Side-chain replacements in a nanobody directed at a carbon storage regulator

The target, a carbon storage regulator from Zooshikella: MLELIVGVNKSVVIGHDVVITYIGCKLINSRKSFTFHASKNGNFYDLFSVRYGERQALFGVTMFVVRKTKSDIVCWQNATGQISIGFDAPKNIEINREEIYTKKYGKKVA

The starting nanobody, the binder: QVQLQESGGGLVQAGGSLRLSCAASGSGLRVIAMGWYRQAPGKQREFVAISVNGREYYAGSVKGRFTISRDNAKNTVYLQMNSLEPEDTAVYYCNVYANYGDYWGQGTQVTVSA

The two are predicted to dock like this:
Amino acid sequence: MLELIVGVNKSVVIGHDVVITYIGCKLINSRKSFTFHASKNGNFYDLFSVRYGERQALFGVTMFVVRKTKSDIVCWQNATGQISIGFDAPKNIEINREEIYTKKYGKKVA
Amino acid sequence: QVQLQESGGGLVQAGGSLRLSCAASGSGLRVIAMGWYRQAPGKQREFVAISVNGREYYAGSVKGRFTISRDNAKNTVYLQMNSLEPEDTAVYYCNVYANYGDYWGQGTQVTVSA
């Protein structure tokens, strides 16, 4: 399991062609719900939300939001904070924050 | 509170063009993402385009014909719709993700006649 810290409006690259962008969190029925945009090969794939304990499958990778002990994410007010995103992935699938991907490969993700 | 002002819809012949606009306003508003969805009668609302993190994404059915753009100083998103087809007929909804939640416009009708 890989864990990355991701801020609002920041992206994670899965492999070489999937981009996940963290949009923010909101309360739905008094539960925190974390919204993400996903693209593949530069095309829209999904706009989805997960709550703590929910697992989202994406192209052979499972993602989820990791609850930190006693952390409290402030949703929808001045939500400029970061979240921790966990990934369960086959070893042959790289997962990088977008800025690391660009530095590592010398080009922006497709 | 956040207010969305949509404009630009109407009736156009196939092959024609329309430009939709949606301006978001509100005290202390910080816009993260802006986009467009549409809903034809009897169908579920479907994604059209979104501008997020300096990137633009499109539904496959509109890619190459529609262009989304933003004016961040005005918190305004645009959808330039070219080469319109009758299948593009729908109510188009502005969708805005901001620091107070996600917001939806009232919708603007686009009708493309054969």
């Amino acid at each position: 399991m890989l864990e990355l810290i991701v801020g609002v409006n920041k992206s994670v690259v899965i492999g070489h062609d999937v981009v996940i962008t963290y949009i923010g969190c909101k309360l739905i029925n008094s539960r925190k719900s974390f919204t993400f945009h996903a693209s593949k090969n530069g095309n829209f794939y999904d706009l989805f939300s997960v709550r703590y304990g929910e697992r989202q499958a994406l192209f052979g990778v499972t993602m989820f939001v990791v609850r930190k002990t006693k952390s409290d994410i402030v949703c929808w007010q001045n939500a400029t904070g970061q979240i921790s995103i966990g990934f369960d992935a086959p070893k042959n699938i790289e997962i990088n924050r977008e800025e690391i991907y660009t530095k590592k490969y010398g080009k922006k993700v497709a | 509170q956040v207010q969305l002002q949509e404009s630009g819809g109407g009736l156009v012949q196939a092959g024609g063009s329309l430009r939709l606009s949606c301006a978001a306003s509100g005290s202390g508003l910080r816009v993260i993402a802006m986009g467009w969805y549409r809903q034809a009668p009897g169908k579920q609302r479907e994604f059209v385009a979104i501008s997020v993190n300096g990137r633009e994404y499109y539904a496959g059915s509109v890619k190459g014909r529609f262009t989304i753009s933003r004016d961040n100083a005005k918190n305004t998103v645009y959808l330039q719709m070219n080469s319109l087809e009758p299948e593009d007929t729908a109510v188009y909804y502005c969708n805005v993700y901001a620091n107070y939640g996600d917001y939806w416009g009232q919708g603007t009708q686009v009708t493309v006649s054969a």

The site lay mainly on the target's strands. Binder Ile32 in CDR1 rested on target Val8, Asn9 and Ile23. CDR2 covered target His37 and Phe44, while binder Arg55 and, in CDR3, Asp102 formed salt bridges with target Glu98 and Lys26, respectively. Numbering is sequential along each chain, and all replacements were in the binder. Every structure and outcome here was a prediction, with no measured affinity behind it.

The mutant Ile50Val, Arg55Thr, Tyr100Leu was predicted to bind far more weakly than the starting design. It yielded no reliable complex. Previously, Ile50 had lain against target His37 and Tyr100 had grazed Trp76. Threonine, short and neutral, could not reproduce the Arg55 salt bridge, one plausible cause.

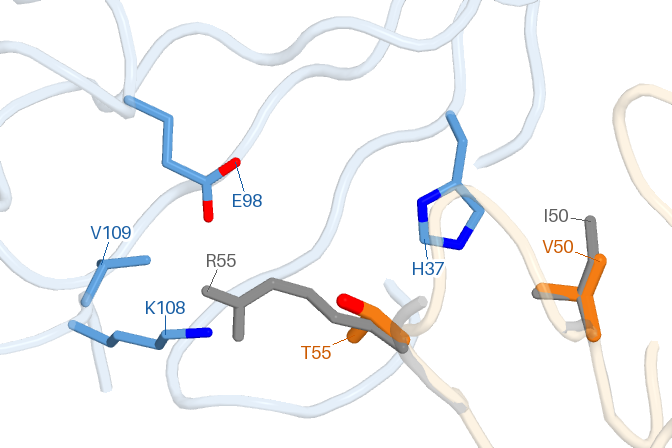
Arg55Thr and Ile50Val overlaid on the earlier pose near target His37 and Glu98, with old side chains gray, new ones orange and target residues blue. In every panel, a dashed line is a polar contact in that particular model; the description keeps to bonds found in a majority of the models.

With Arg55Phe and Asn99Leu, predicted affinity fell sharply, and the binder could not be placed with confidence. Phenylalanine offered target Glu98 no positive charge, and leucine replaced a polar CDR3 residue that had brushed Trp76, Gln77 and Asn78.

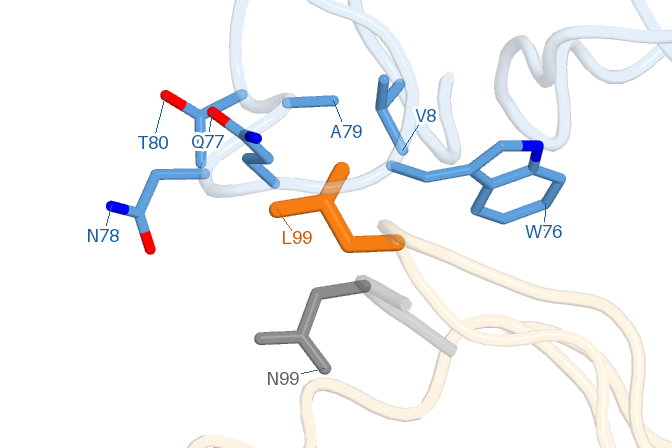
Asn99Leu overlaid on the earlier pose near target Trp76, Gln77 and Asn78.

Computed binding went up with Tyr58Asn, Tyr97Gln and Tyr100His. Position 58 lost a marginal contact with target Phe44. Gln97 kept Leu47 from the tyrosine's wider footprint, and His100 settled against Trp76. Binder Tyr57 also gained a hydrogen bond to target Ser39, although bonds to Asn9 and Asn43 disappeared. Credit could not be apportioned, and all three replacements entered the current lead.

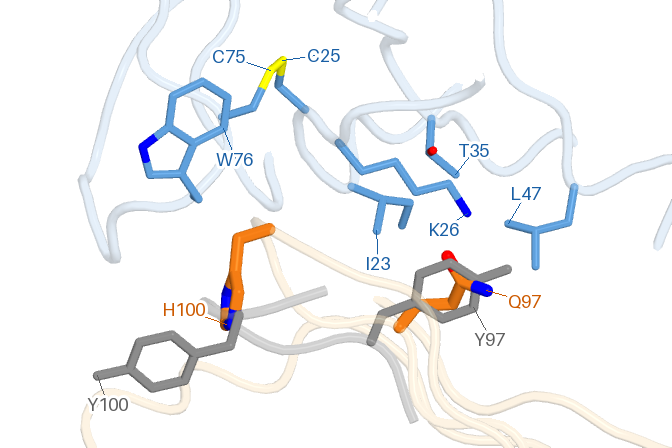
Tyr97Gln and Tyr100His with target Ile23, Thr35, Leu47 and Trp76.

Leu29Asn with Arg55His scored below the current lead in predicted binding. Neither residue at 29 made steady contact. His55 hydrogen-bonded to target Glu98 but lacked arginine's salt bridge and its bond to the Val109 backbone, suggesting that charge and reach mattered. Binder Asp102 also lost its salt bridge.

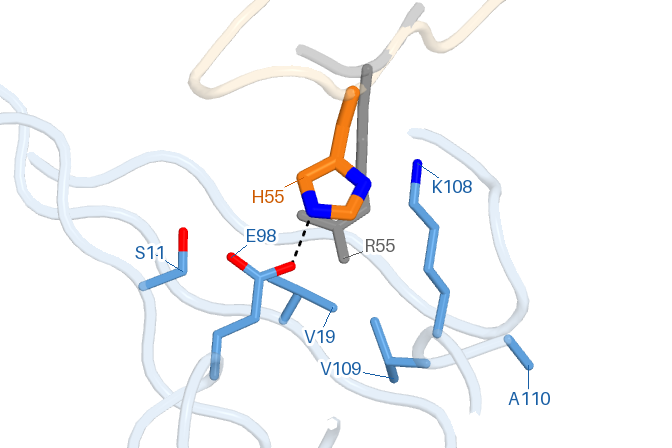
Arg55His with target Glu98 and Val109.

Pairing Arg55His with Asp102Asn lowered predicted affinity greatly and left no dependable pose. The mutant removed the charges that had paired with target Glu98 and Lys26. Since His55 had allowed a complex in the preceding mutant, neutralizing both positions was probably the greater burden.

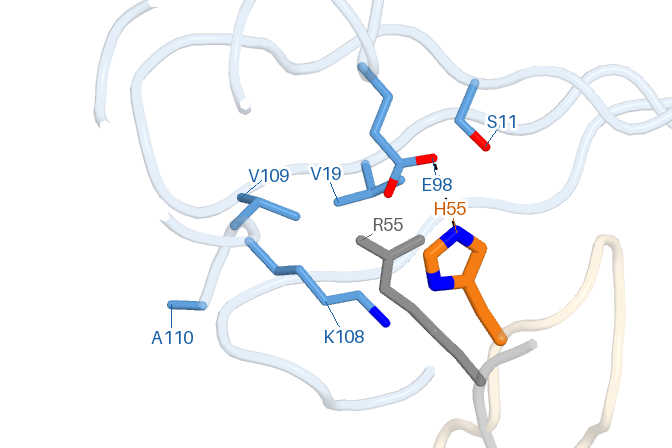
Arg55His with target Ser11, Val19 and Glu98.

The mutant Leu29Phe, His100Tyr was predicted to bind more tightly and became the current lead. Phe29, like leucine, had no lasting target contact. Tyr100 only skimmed target Cys25, Lys26, Cys75 and Trp76, whereas histidine had packed against Trp76. These contacts did not explain the gain.

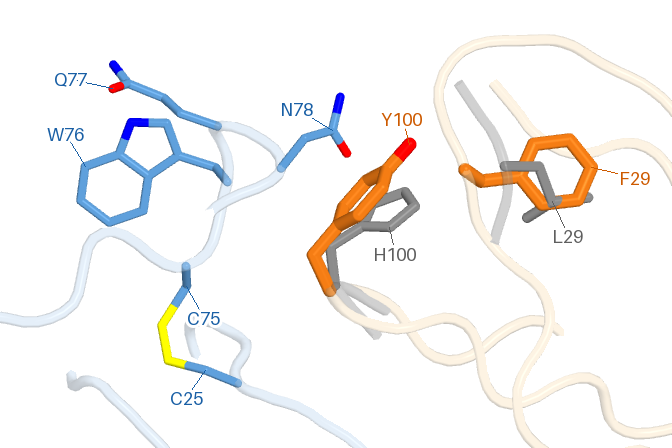
His100Tyr and Leu29Phe with target Cys25, Cys75 and Trp76.

Predicted affinity fell with Arg30Ser and Tyr57Phe. Position 30 traded slight contacts with target Val8 and Asn9 for one with Asn78. The CDR2 ring at 57 still lay across His37, Ser39, Gly42, Asn43 and Phe44, but without a hydroxyl it could not hydrogen-bond to Ser39.

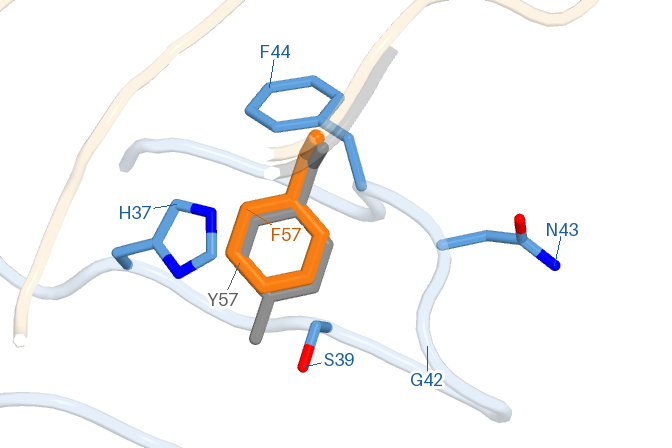
Tyr57Phe with target His37, Ser39 and Phe44.

Val52Ile with Gly101Ser sent computed binding far down. Ile52 added target Ile23 to valine's contacts with Thr21 and His37, while position 101 still just grazed Lys26. New hydrogen bonds reached Asn43 and Lys26, but binder Tyr57 lost its bond to Ser39 and Asp102 its salt bridge. Extra bulk may have disturbed the fit.

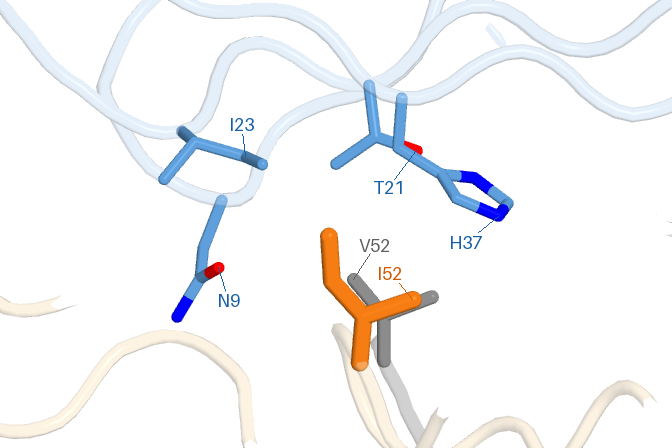
Val52Ile with target Thr21, Ile23 and His37.

Gly28Asn with Tyr57Phe was predicted to bind more weakly. Position 28 remained without steady contact, and Phe57 again kept its packing but lost the bond to target Ser39. Bonds from binder Arg55 and Asn99 to the target backbone also vanished. A decline with two different partner replacements suggested that the tyrosine hydroxyl was useful.

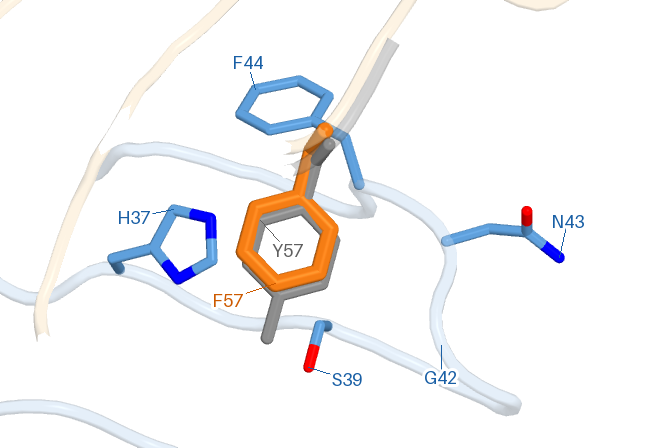
Tyr57Phe with target Ser39, Gly42 and Asn43.

The mutant Asn53Ser, Ala98Val, Tyr100Ile scored far below the current lead in predicted affinity. Asn53 had packed on target Asn9 and hydrogen-bonded to Ser11, whereas the shorter serine bonded only to Asn9. Binder residue 98 exchanged a faint contact with Ile23 for one with Lys26, and Ile100 made no steady contact. The pose shifted, taking binder Ile32 off Val8 and Asn9.

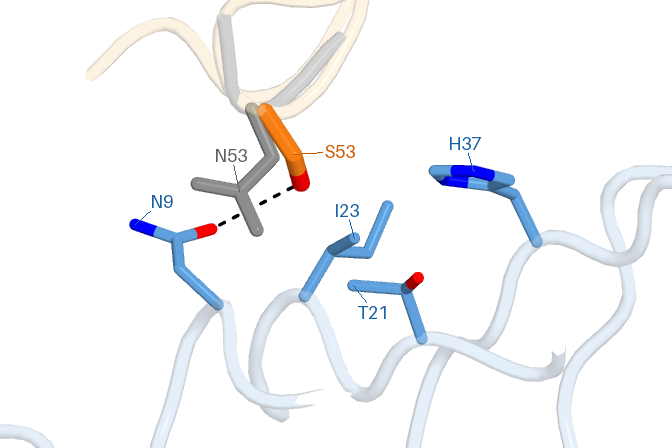
Asn53Ser near target Asn9, Thr21 and His37, with the old binder overlaid on the new pose.

Computed binding dropped steeply with Ile32Tyr, Asn58Tyr and Gln97Tyr. Tyr32 left target Ile23 and reached Ala79, Tyr58 brushed Phe44, and Tyr97 added Thr35 to the contacts at 97. Meanwhile, binder Tyr57 lost its bond to Ser39 and Asn99 its backbone bond to Cys25. The larger rings may have displaced better interactions.

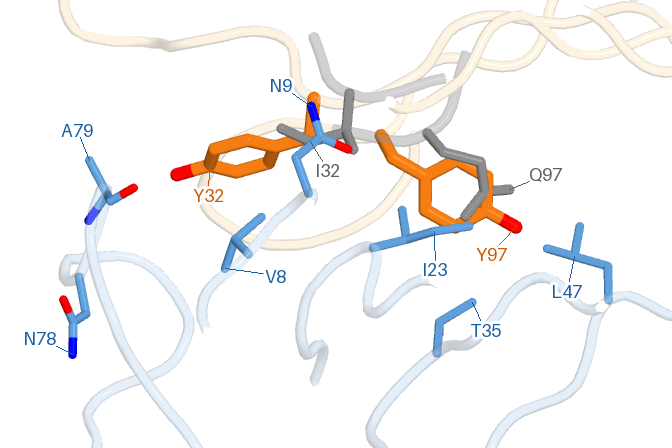
Ile32Tyr and Gln97Tyr with target Val8, Ile23, Thr35 and Ala79.

Arg55Pro with Asn99Ser was predicted to bind much more weakly, with no trustworthy complex. Proline could not supply arginine's links to target Glu98 and Val109, and it may have strained CDR2. Asn99 had bonded to Cys25 through its backbone, which serine could in principle also do.

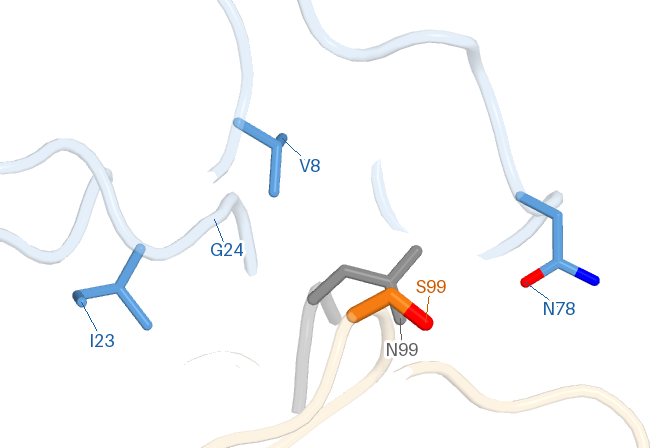
Asn99Ser overlaid on the earlier pose near target Ile23, Gly24 and Asn78.

For Ile32Asp, Val52Phe and Asn99Gly, predicted affinity fell a long way and the pose was unresolved. The mutant put a charge where isoleucine had met hydrophobic target Val8 and Ile23, a large ring where valine had fitted against Thr21 and His37, and a flexible glycine at the backbone link to Cys25. Any of these could have contributed.

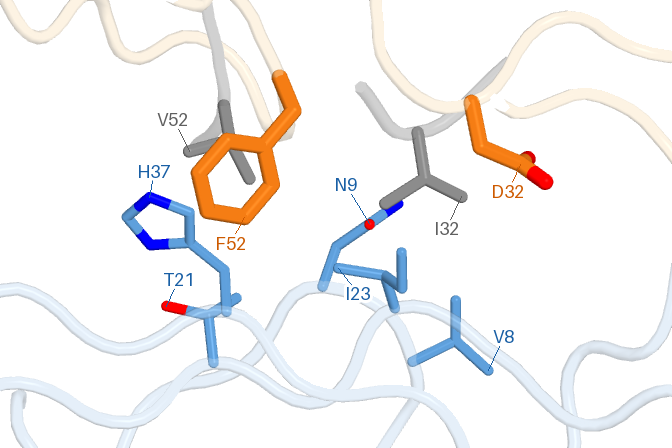
Val52Phe and Ile32Asp with target Val8, Thr21, Ile23 and His37.

Gly28Ala with Ile50Asp raised predicted affinity, and both were carried into the current lead. Position 28 still made no steady contact. In CDR2, Asp50 hydrogen-bonded to target His37, on which isoleucine had merely packed. A carboxylate suits the imidazole ring, making this the likelier source of the gain. At target Lys26, a hydrogen bond from binder Gln97 replaced the Asp102 salt bridge.

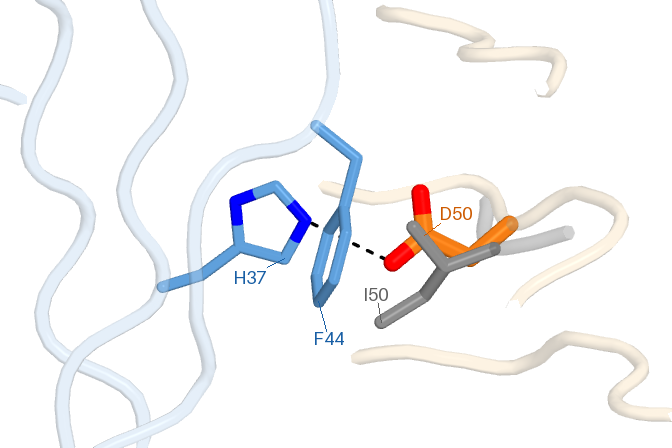
Ile50Asp with target His37 and Phe44.

With Gln97Tyr and Gly101Asn, computed binding went down. Tyr97 packed on target Ile23, Thr35 and Leu47, but the hydrogen bonds to Lys26 from Gln97 and the Gly101 backbone were lost, as was binder Asn99's bond to Cys25. Broader packing and a restored Asp102 salt bridge apparently did not compensate.

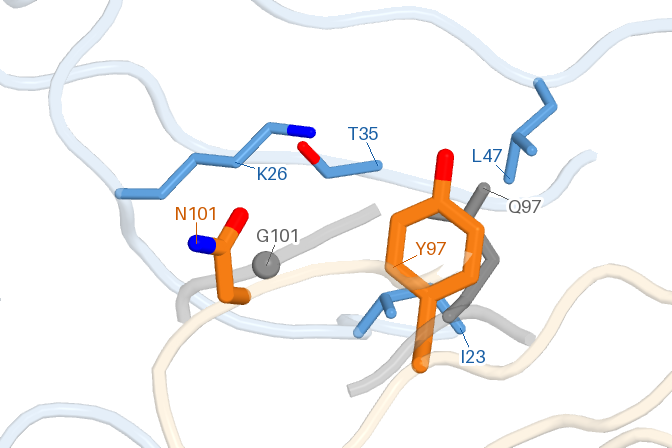
Gln97Tyr and Gly101Asn with target Ile23, Lys26, Thr35 and Leu47.

The mutant Ile32Leu, Tyr100Asp was predicted to bind far more weakly. Leu32 kept target Val8 and Ile23 but lost Asn9, and Asp100 scarcely reached Trp76, against which tyrosine had packed in the current lead. The backbone bond to Cys25 was also lost. A small charged group was probably a poor partner for the indole ring.

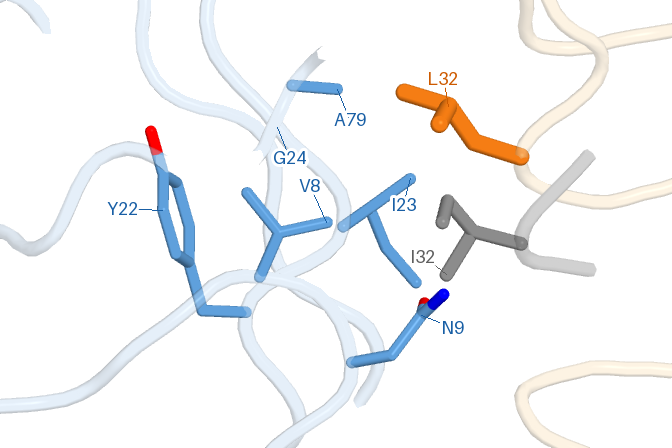
Ile32Leu with target Val8, Asn9 and Ile23.

The best design overall carried Gly28Ala, Leu29Phe, Ile50Asp, Tyr58Asn and Tyr97Gln. It had a confidently modelled interface and was predicted to bind far more tightly than the starting nanobody.

Its sequence: QVQLQESGGGLVQAGGSLRLSCAASGSAFRVIAMGWYRQAPGKQREFVADSVNGREYNAGSVKGRFTISRDNAKNTVYLQMNSLEPEDTAVYYCNVQANYGDYWGQGTQVTVSA

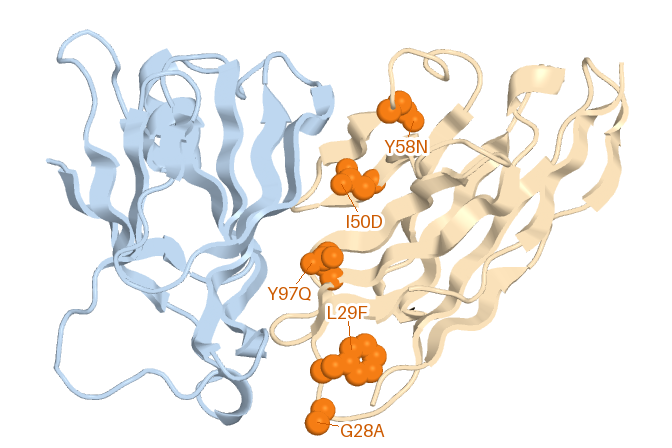
The final complex, with the target pale blue, the binder pale orange and side chains differing from the start as orange spheres.

Because replacements came in groups, each positional preference remained an inference. The predictions favored compact hydrophobic binder residues on the target's strands: Ile32 against Val8 and Ile23, and Val52 against Thr21 and His37. Around these, they favored matched polar groups: binder Asp50 for target His37, Asn53 for Asn9 and Ser11, Arg55 for Glu98, and the Tyr57 hydroxyl for Ser39. In CDR3, they favored binder Gln97 and Gly101 beside target Lys26, Asn99 with its backbone bonded to Cys25, and an aromatic ring at 100 for Trp76. They disfavored mutants that replaced Arg55 or Ile32, enlarged positions 52, 97 or 101, or removed the Tyr57 hydroxyl or the ring at 100.